The target is the polymerase nucleotidyl transferase domain-containing protein from *Schaalia cardiffensis*, or possibly one domain of it, and the binder is an antibody Fv.

Target sequence: MSTSTHLTPPVVMGEIMSRADEVRAIVRAHHGTGKIAVFGSQVTGKATKESDIDLLVEFGEGTSLLDVVAAEAELSELFGRPVDIMSFRASGYAADHARRQAVLLV

Starting design, heavy and light chains, each numbered sequentially from its first residue: VH: EVQLVESGGGLVQPGGSLRLSCAASGFTINDYLIHWVRQAPGKGLEWVARIFAGLSYTNYADSVKGRFTISADTSKNTAYLQMNSLRAEDTAVYYCAREDVSTEDVYFDYWGQGTLVTVSS VL: DIQMTQSPSSLSASVGDRVTITCRASQDIDDFLAWYQQKPGKAPKLLIYSASTLQSGVPSRFSGSGSGTDFTLTISSLQPEDFATYYCQQLLSRPYTFGQGTKVEIK

In silico complex, binder last:
């Protein structure tokens, strides 16, 4: 059960943003385009220190599931907690909706 | 011929333990995702866990996290599901299923025939 | 978690009928949806992946359509061997949830 009592961004979001270059490098090593966003509990303010990290990642054409799994594994190791990557196509309804709900890693 | 064969099911009391095996042939498990999916009697399907042995990378459903451990022995081409602290609601047929990671499509293409686990006093 | 709701829960149909089964996701899952057939006492068998792509070896009377939240499995001319329970599954994010199933009975 999440027991967030704070209205400020959780510590995990700050950690994610502070490591943006590392995250981007890992994703690019696995055919990511560099477009990455944080969504889910980290954005809604309901995250705890035990919450998973949800990332929306754009991958290049021809990306395999192996690329996604490998990126998840490396990012989970980087943050010491599970990272769940939702890949999205560069265009389409899901991509447009996710961008409206997500915080980009620049 | 691609084949998955589960074994190790049986009757166990609540709080007990069992280890299931998923023996693979016709492919190398190190190159695939192996999933466990369970089906309670007369009920639908529930995803339980997965492993990518090539990266020693595992993921679990919340309902089993902390109680179940998925592992693999690549020399035996076999995945395992260690089930501890078993509860009545863990009673199900347990299937293992394969997922190809070389494509961008996601689906479980081959399944074993299942092994029954019954948790009862 | 993404909830998958199938409709109807069961149906009876005659050989030759067109059968339609629907699956609704609680959020947009793009085309990350698979359909499975399960006969009594057997493992599920993959029919369709990526919402509309027919798996090799599956009869062409099976087809899938949809994207986003609403998906359909169609059997264009029901055969006696199609008596089974059908499941959809989302594969966008963990846990990879299934619909509750649709039992198809042959009259």
């Amino acid at each position: 059960m999440s027991t967030s009592t704070h209205l400020t961004p959780p510590v995990v979001m700050g950690e994610i943003m502070s490591r943006a270059d590392e995250v981007r490098a890992i994703v690019r090593a696995h055919h990511g385009t560099g477009k990455i966003a944080v969504f889910g509990s980290q954005v809604t303010g309901k995250a705890t220190k035990e919450s998973d990290i949800d990332l929306l990642v754009e991958f290049g054409e021809g990306t395999s599931l192996l690329d996604v799994v490998a990126a998840e594994a490396e990012l989970s190791e980087l943050f010491g907690r599970p990272v769940d990557i939702m890949s999205f196509r560069a265009s389409g309804y899901a991509a447009d909706h996710a961008r409206r709900q997500a915080v980009l890693l620049v | 011929e691609v084949q998955l064969v589960e074994s190790g099911g049986g009757l166990v009391q609540p709080g007990g333990s069992l280890r299931l095996s998923c023996a693979a042939s016709g492919f190398t498990i190190n190159d695939y995702l192996i999933h466990w999916v369970r089906q309670a009697p007369g009920k639908g399907l529930e995803w339980v866990a997965r492993i990518f042995a090539g990266l020693s990378y595992t993921n679990y459903a919340d309902s089993v996290k902390g109680r179940f451990t998925i592992s693999a022995d690549t020399s035996k081409n076999t995945a395992y599901l260690q089930m501890n602290s078993l509860r009545a609601e863990d009673t199900a047929v347990y299937y293992c299923a394969r997922e190809d990671v070389s494509t961008e499509d996601v689906y479980f293409d081959y399944w074993g025939q299942g092994t029954l686990v019954t948790v009862s006093s | 978690d993404i909830q998958m709701t199938q409709s109807p829960s069961s149906l009876s149909a005659s050989v030759g009928d067109r059968v339609t089964i629907t699956c609704r996701a609680s959020q947009d899952i793009d085309d990350f949806l698979a359909w499975y057939q399960q006969k009594p006492g057997k493992a599920p068998k993959l029919l369709i992946y990526s919402a509309s792509t027919l798996q090799s070896g599956v009869p062409s009377r099976f087809s899938g359509s949809g994207s986003g939240t609403d998906f359909t499995l169609t059997i264009s001319s029901l055969q006696p061997e199609d008596f089974a329970t059908y499941y959809c599954q989302q594969l966008l994010s963990r846990p990879y949830t299934f619909g509750q199933g649709t039992k198809v009975e042959i009259k």

Every structure and every outcome described here is computed by a structure prediction model, and none has been checked by experiment.

The first trial makes the replacement heavy F52L in CDR-H2, and the result ranks higher than the starting design. F52 rests against target L66 and V69. L52 keeps only V69, while neighboring heavy L55 now reaches V69 as well. Both side chains are nonpolar, so the gain may come from leucine's smaller size, which seems to suit this greasy patch. Heavy F52L is carried forward, and the design that holds it is now the working design.

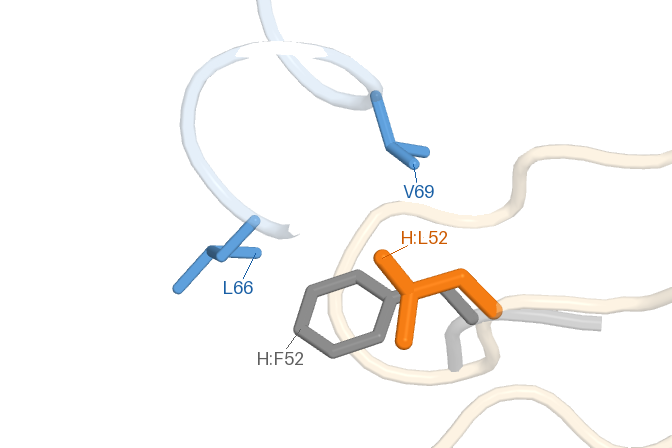
Heavy F52L beside target L66 and V69, with the old side chain in gray, the new one in orange and the target's residues in blue. In every panel, a dashed line is a polar contact in that particular model; only those that persist from model to model count as bonds in the text.

Next comes light S93K, in CDR-L3, which ranks about level with the working design. S93 sits at the edge of the interface, only loosely near target D84. K93 comes near D54 as well as D84, yet forms no salt bridge with either. A positive charge close to two acids looks promising on paper, but without a firm contact it probably adds little. The working design keeps S93.

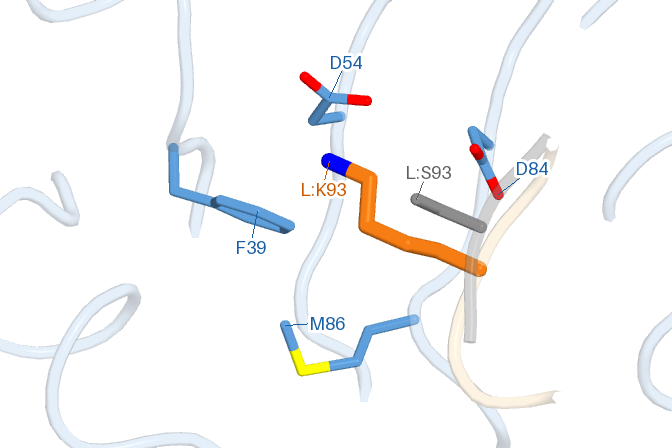
Light S93K near target F39, D54, D84 and M86.

The neighboring position is tried with light R94K, and this replacement is computed to be favorable. R94 holds a salt bridge with target E72, and its side chain hydrogen-bonds to the backbone of V83. K94 gives up that hydrogen bond but forms salt bridges with both E72 and D84. Pairing one positive charge with two negative ones is a plausible reason for the improvement. K94 joins L52 in the working design.

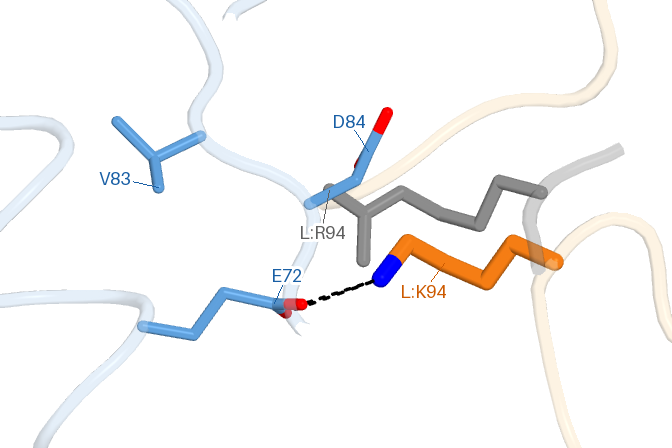
Light R94K facing target E72, V83 and D84.

Heavy L55Y, in CDR-H2, is predicted to bind far more weakly than the working design. L55 lies against target A70, and Y55 covers both A70 and A73. Other contacts shift too: heavy L33 trades L65 for V69, heavy L52 gains L66, light D28 hydrogen-bonds to the backbone of A94, and light L92 loses M86. The larger, more polar tyrosine may fit poorly beside these small alanines, even though it touches more of them. L55 stays.

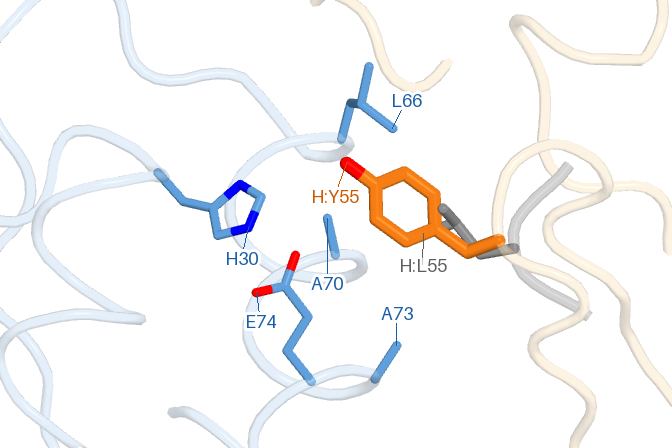
Heavy L55Y close to target H30, L66, A70, A73 and E74.

In CDR-H3, heavy E104Y underperforms the working design in silico. E104 is only loosely placed near target residues 62 to 65 and R89. Y104 settles against T63, V68 and R89 and hydrogen-bonds to S87, while heavy D105 gains a salt bridge with R89. The one listed loss is the contact between heavy L33 and L65. On balance the contacts look richer, so they do not explain the lower rank. E104 remains in place.

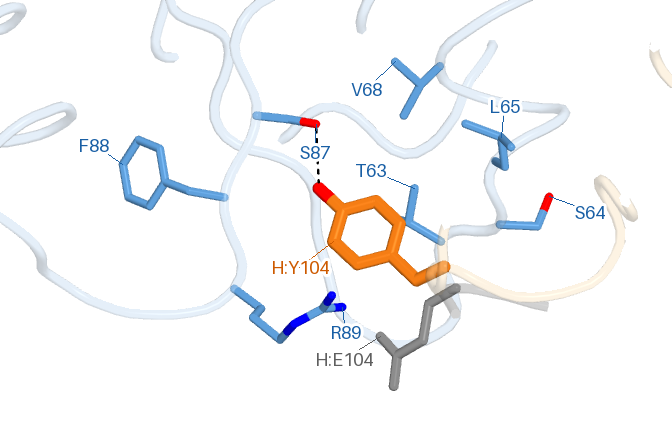
Heavy E104Y among target T63, S64, L65, V68, S87, F88 and R89.

Light D30S, in CDR-L1, ranks lower than the working design. D30 hovers near target G92, Y93 and A94, whereas S30 is near A94 alone. Elsewhere, heavy E104 comes to rest on R89 and heavy L33 lets go of L65. Serine is shorter and carries no charge, so it may simply reach less of this loop. The working design is unchanged and retains D30.

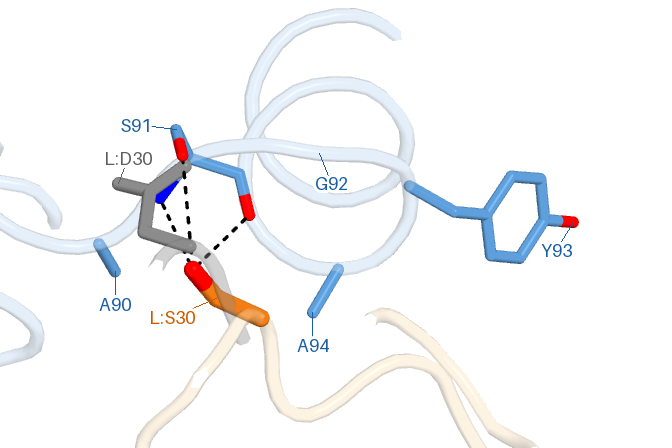
Light D30S by target A90, S91, G92, Y93 and A94.

Position 104 is tested again with heavy E104R, and predicted binding is far weaker. The model gives no reliable placement for this variant, so there are no new contacts to compare. E104 sits loosely near R89, and exchanging its negative charge for a positive one would set like charges close together, a likely source of repulsion. Glutamate is kept.

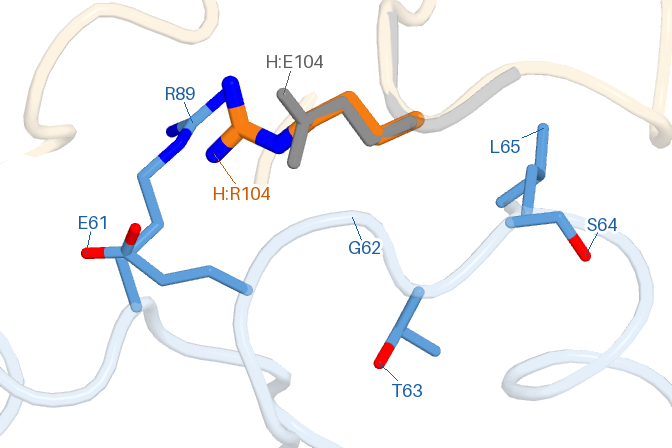
Heavy E104R laid onto the earlier design's pose, with target E61, G62, T63, S64, L65 and R89.

Heavy N59Y, in CDR-H2, also falls far below the working design. N59 lies at the margin, with no more than a slight approach to target E72. With Y59 the model cannot settle on a trustworthy pose, so the cause cannot be read from contacts. Tyrosine is much bulkier than asparagine, and that extra size may be hard to accommodate here. N59 stays.

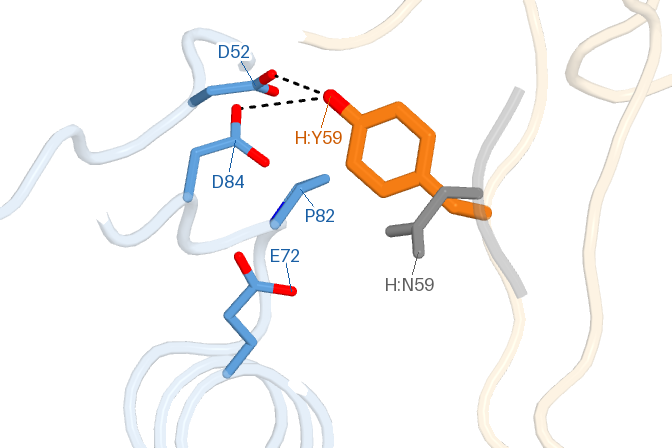
Heavy N59Y near target D52, E72, P82 and D84.

Back in CDR-H3, heavy V106Y outperforms the working design in silico. Both V106 and Y106 rest on target L65, so the direct contact is the same in kind. Around it, heavy E104 now touches G62 and makes a hydrogen bond from its backbone to R89, while light D28 loses Y93. Tyrosine's greater size may help it cover L65, though the neighboring changes could matter as much. Y106 enters the working design, alongside L52 and K94.

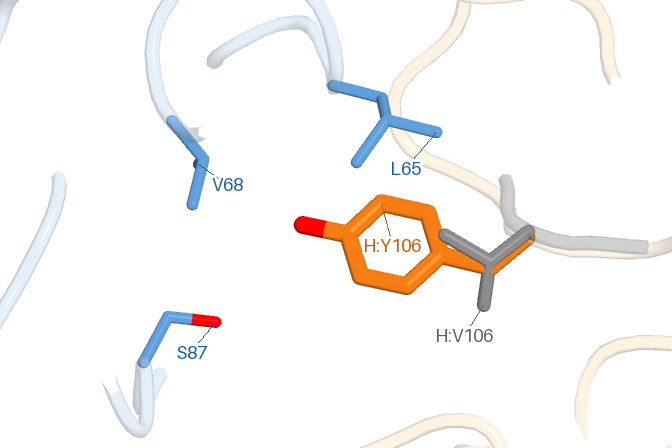
Heavy V106Y against target L65, V68 and S87.

With Y106 present, heavy E104Y is tried once more and is predicted to bind far more weakly. E104 now has more to lose: its side chain hydrogen-bonds to the backbone of target G62 and touches that residue, and its own backbone hydrogen-bonds to R89. Y104 keeps the backbone bond, spreads over F59, T63, S64, V68 and R89, and hydrogen-bonds to S87. Heavy D105 gains a salt bridge with R89, and heavy L55 gains V69. Losing the G62 contacts may count against tyrosine, but the many gains leave the size of the drop unexplained. E104 is retained.

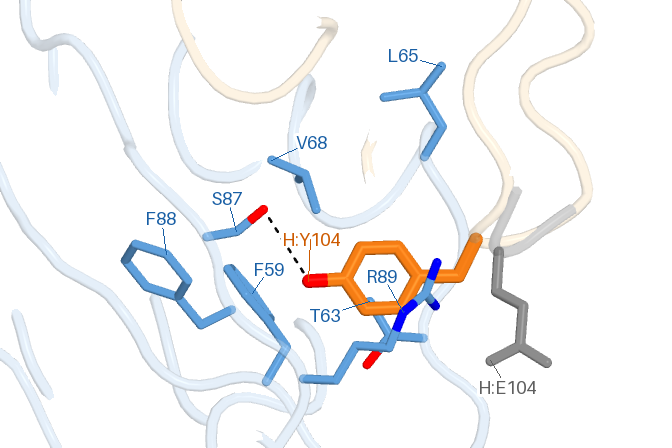
Heavy E104Y, in the design with Y106, by target F59, T63, L65, V68, S87, F88 and R89.

Heavy E99L, also in CDR-H3, ranks far lower than the working design. E99 lies against target L65, while L99 only grazes it. Heavy L33 loses L65 and heavy E104 loses G62, although heavy D105 gains a salt bridge with R89, heavy Y106 reaches S87 and light D28 reaches Y93. A nonpolar side chain facing a leucine might be expected to help. Since it does not, this spot may favor something polar. E99 stays.

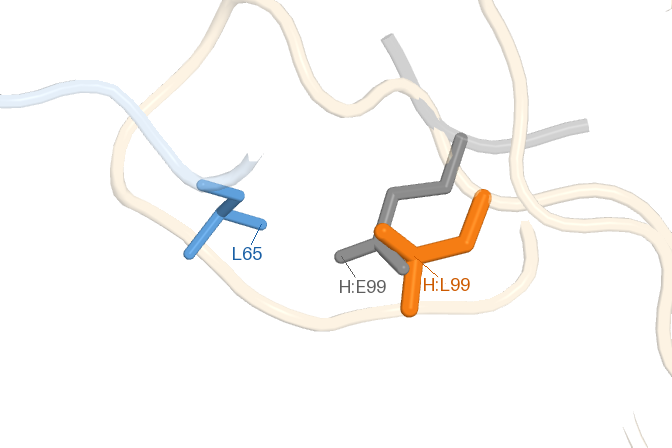
Heavy E99L next to target L65.

At heavy position 55, phenylalanine takes its turn: L55F is computed to be highly unfavorable. L55 touches target A70, and F55 touches both L66 and A70, while light D28 picks up Y93. Here the ring has no hydroxyl, yet the result is as poor as with tyrosine. That points to the size or shape of an aromatic ring, rather than its polarity, as the likely problem. L55 holds its place.

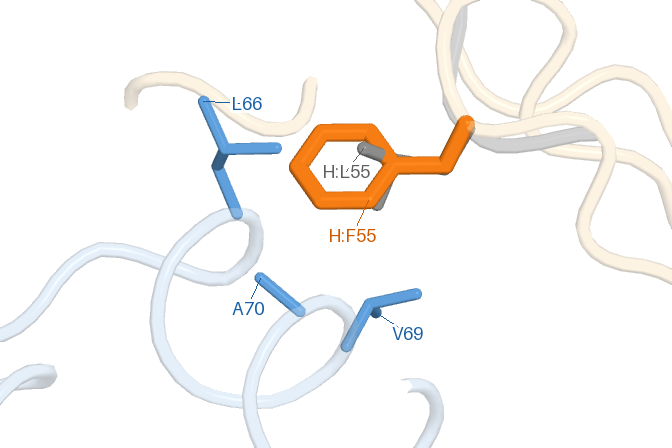
Heavy L55F over target L66, V69 and A70.

Heavy Y106F removes a single hydroxyl group, and predicted binding becomes far weaker. Y106 and F106 both rest on target L65, and no other contact is listed as changing. The hydroxyl therefore appears to matter, but it has no listed hydrogen bond to the target, so its role remains unclear. The working design keeps Y106.

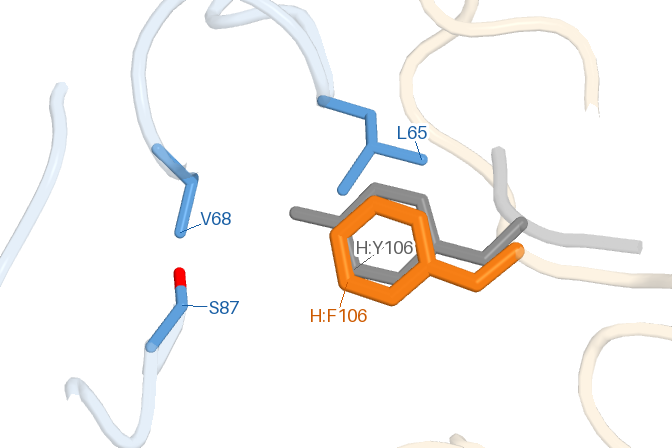
Heavy Y106F against target L65, V68 and S87.

Heavy E99T ranks about the same as the working design. T99 only brushes target L65, where E99 rests on it more fully. Heavy E104 gains a salt bridge with R89 but gives up G62 and its backbone hydrogen bond to R89. Light D28 gains Y93, and light F32 loses R89. Threonine, unlike leucine, is polar, which may be why it is tolerated. The change is not carried forward, and E99 remains.

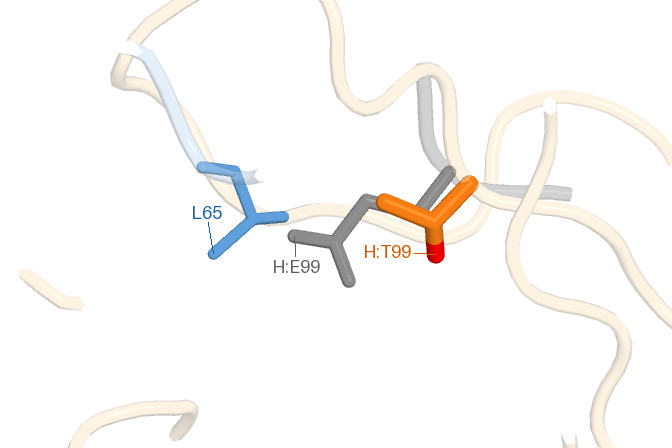
Heavy E99T next to target L65.

In CDR-L1, light D28I leaves the ranking essentially unchanged. D28 touches target A94, and I28 touches A94 and H97. Light D30 also gains G92 and a side-chain hydrogen bond to the backbone of A94. The added contacts bring no predicted benefit, perhaps because this is the rim of the interface, where extra greasy surface earns little. D28 stays.

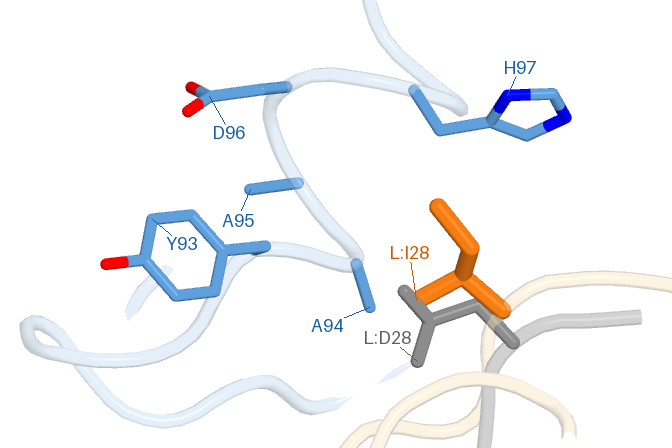
Light D28I along target Y93, A94, A95, D96 and H97.

Three replacements are then made together, heavy E99T, heavy E104Y and light S93L, and the combination ranks higher than the working design. T99 again only skims target L65, and heavy L33 loses that residue. Y104 gives up G62 for T63, V68 and R89, hydrogen-bonds to S87, and keeps its backbone bond to R89. L93 covers F39, D84 and M86, where S93 scarcely met M86. Heavy D105 gains a salt bridge with R89, and light D30 gains F88 and a side-chain hydrogen bond to the backbone of R89. E99T alone is neutral and E104Y alone is unfavorable, while S93L has not been tried by itself, so the credit cannot be divided. All three are carried forward.

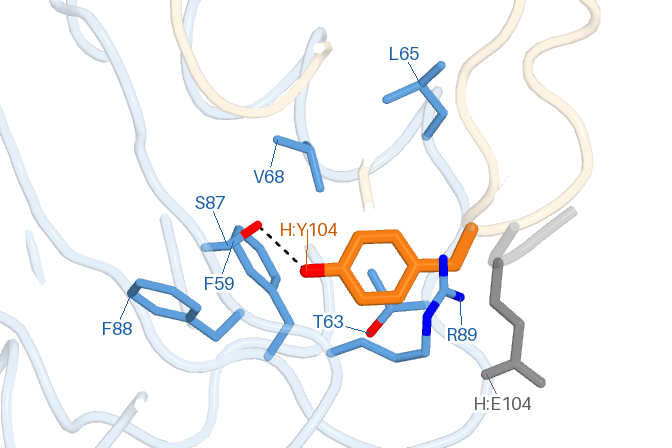
Heavy E104Y, made together with heavy E99T and light S93L, by target F59, T63, L65, V68, S87, F88 and R89.

This is the best design overall. It carries heavy F52L, E99T, E104Y and V106Y with light S93L and R94K, and it ranks far above the starting design.

Final design: VH: EVQLVESGGGLVQPGGSLRLSCAASGFTINDYLIHWVRQAPGKGLEWVARILAGLSYTNYADSVKGRFTISADTSKNTAYLQMNSLRAEDTAVYYCARTDVSTYDYYFDYWGQGTLVTVSS VL: DIQMTQSPSSLSASVGDRVTITCRASQDIDDFLAWYQQKPGKAPKLLIYSASTLQSGVPSRFSGSGSGTDFTLTISSLQPEDFATYYCQQLLLKPYTFGQGTKVEIK

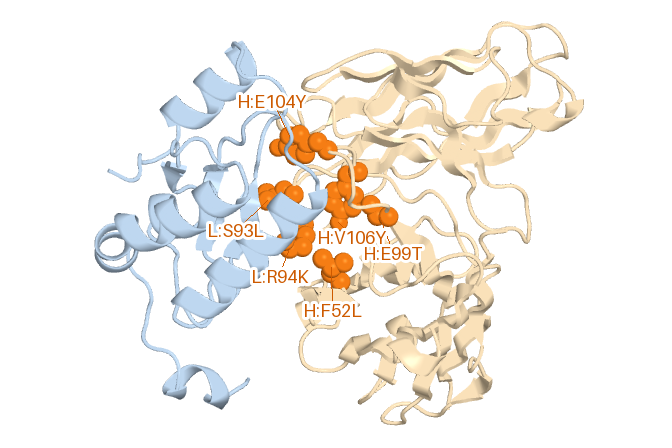
The whole final complex, with the target in pale blue, the binder in pale orange and the side chains that differ from the start as orange spheres.

The predictions favor a binder that matches three features of this target. The first is the nonpolar helix surface around L65, L66, V69 and A70. Heavy L52 and L55 cover it with compact greasy side chains, and both aromatic rings tried at 55 are strongly disfavored. Heavy V101 and T103 add backbone hydrogen bonds there. Heavy 106 favors tyrosine over valine and, by a wide margin, over phenylalanine. Heavy 99 accepts glutamate or threonine but not leucine.

The second feature is acidic, E72 and D84. It calls for positive charge, supplied by heavy R50 and light K94, with heavy Y57 also hydrogen-bonding to E72. Lysine is favored over arginine at light 94, but at light 93 it brings nothing. Bulk at heavy 59 is best avoided.

The third is R89 and its surroundings, which suit negative charge: heavy D105 and light D31 both form salt bridges with it. Light D30 is favored over serine, and arginine at heavy 104 is strongly disfavored. Tyrosine at 104 is favored only in company with heavy T99 and light L93, so it should not be treated as a safe change on its own. Leucine at light 93, resting on F39 and M86, carries the same doubt. Heavy R50, Y57, V101, T103 and D105 and light D31 are never replaced, so their importance is inferred from contacts alone.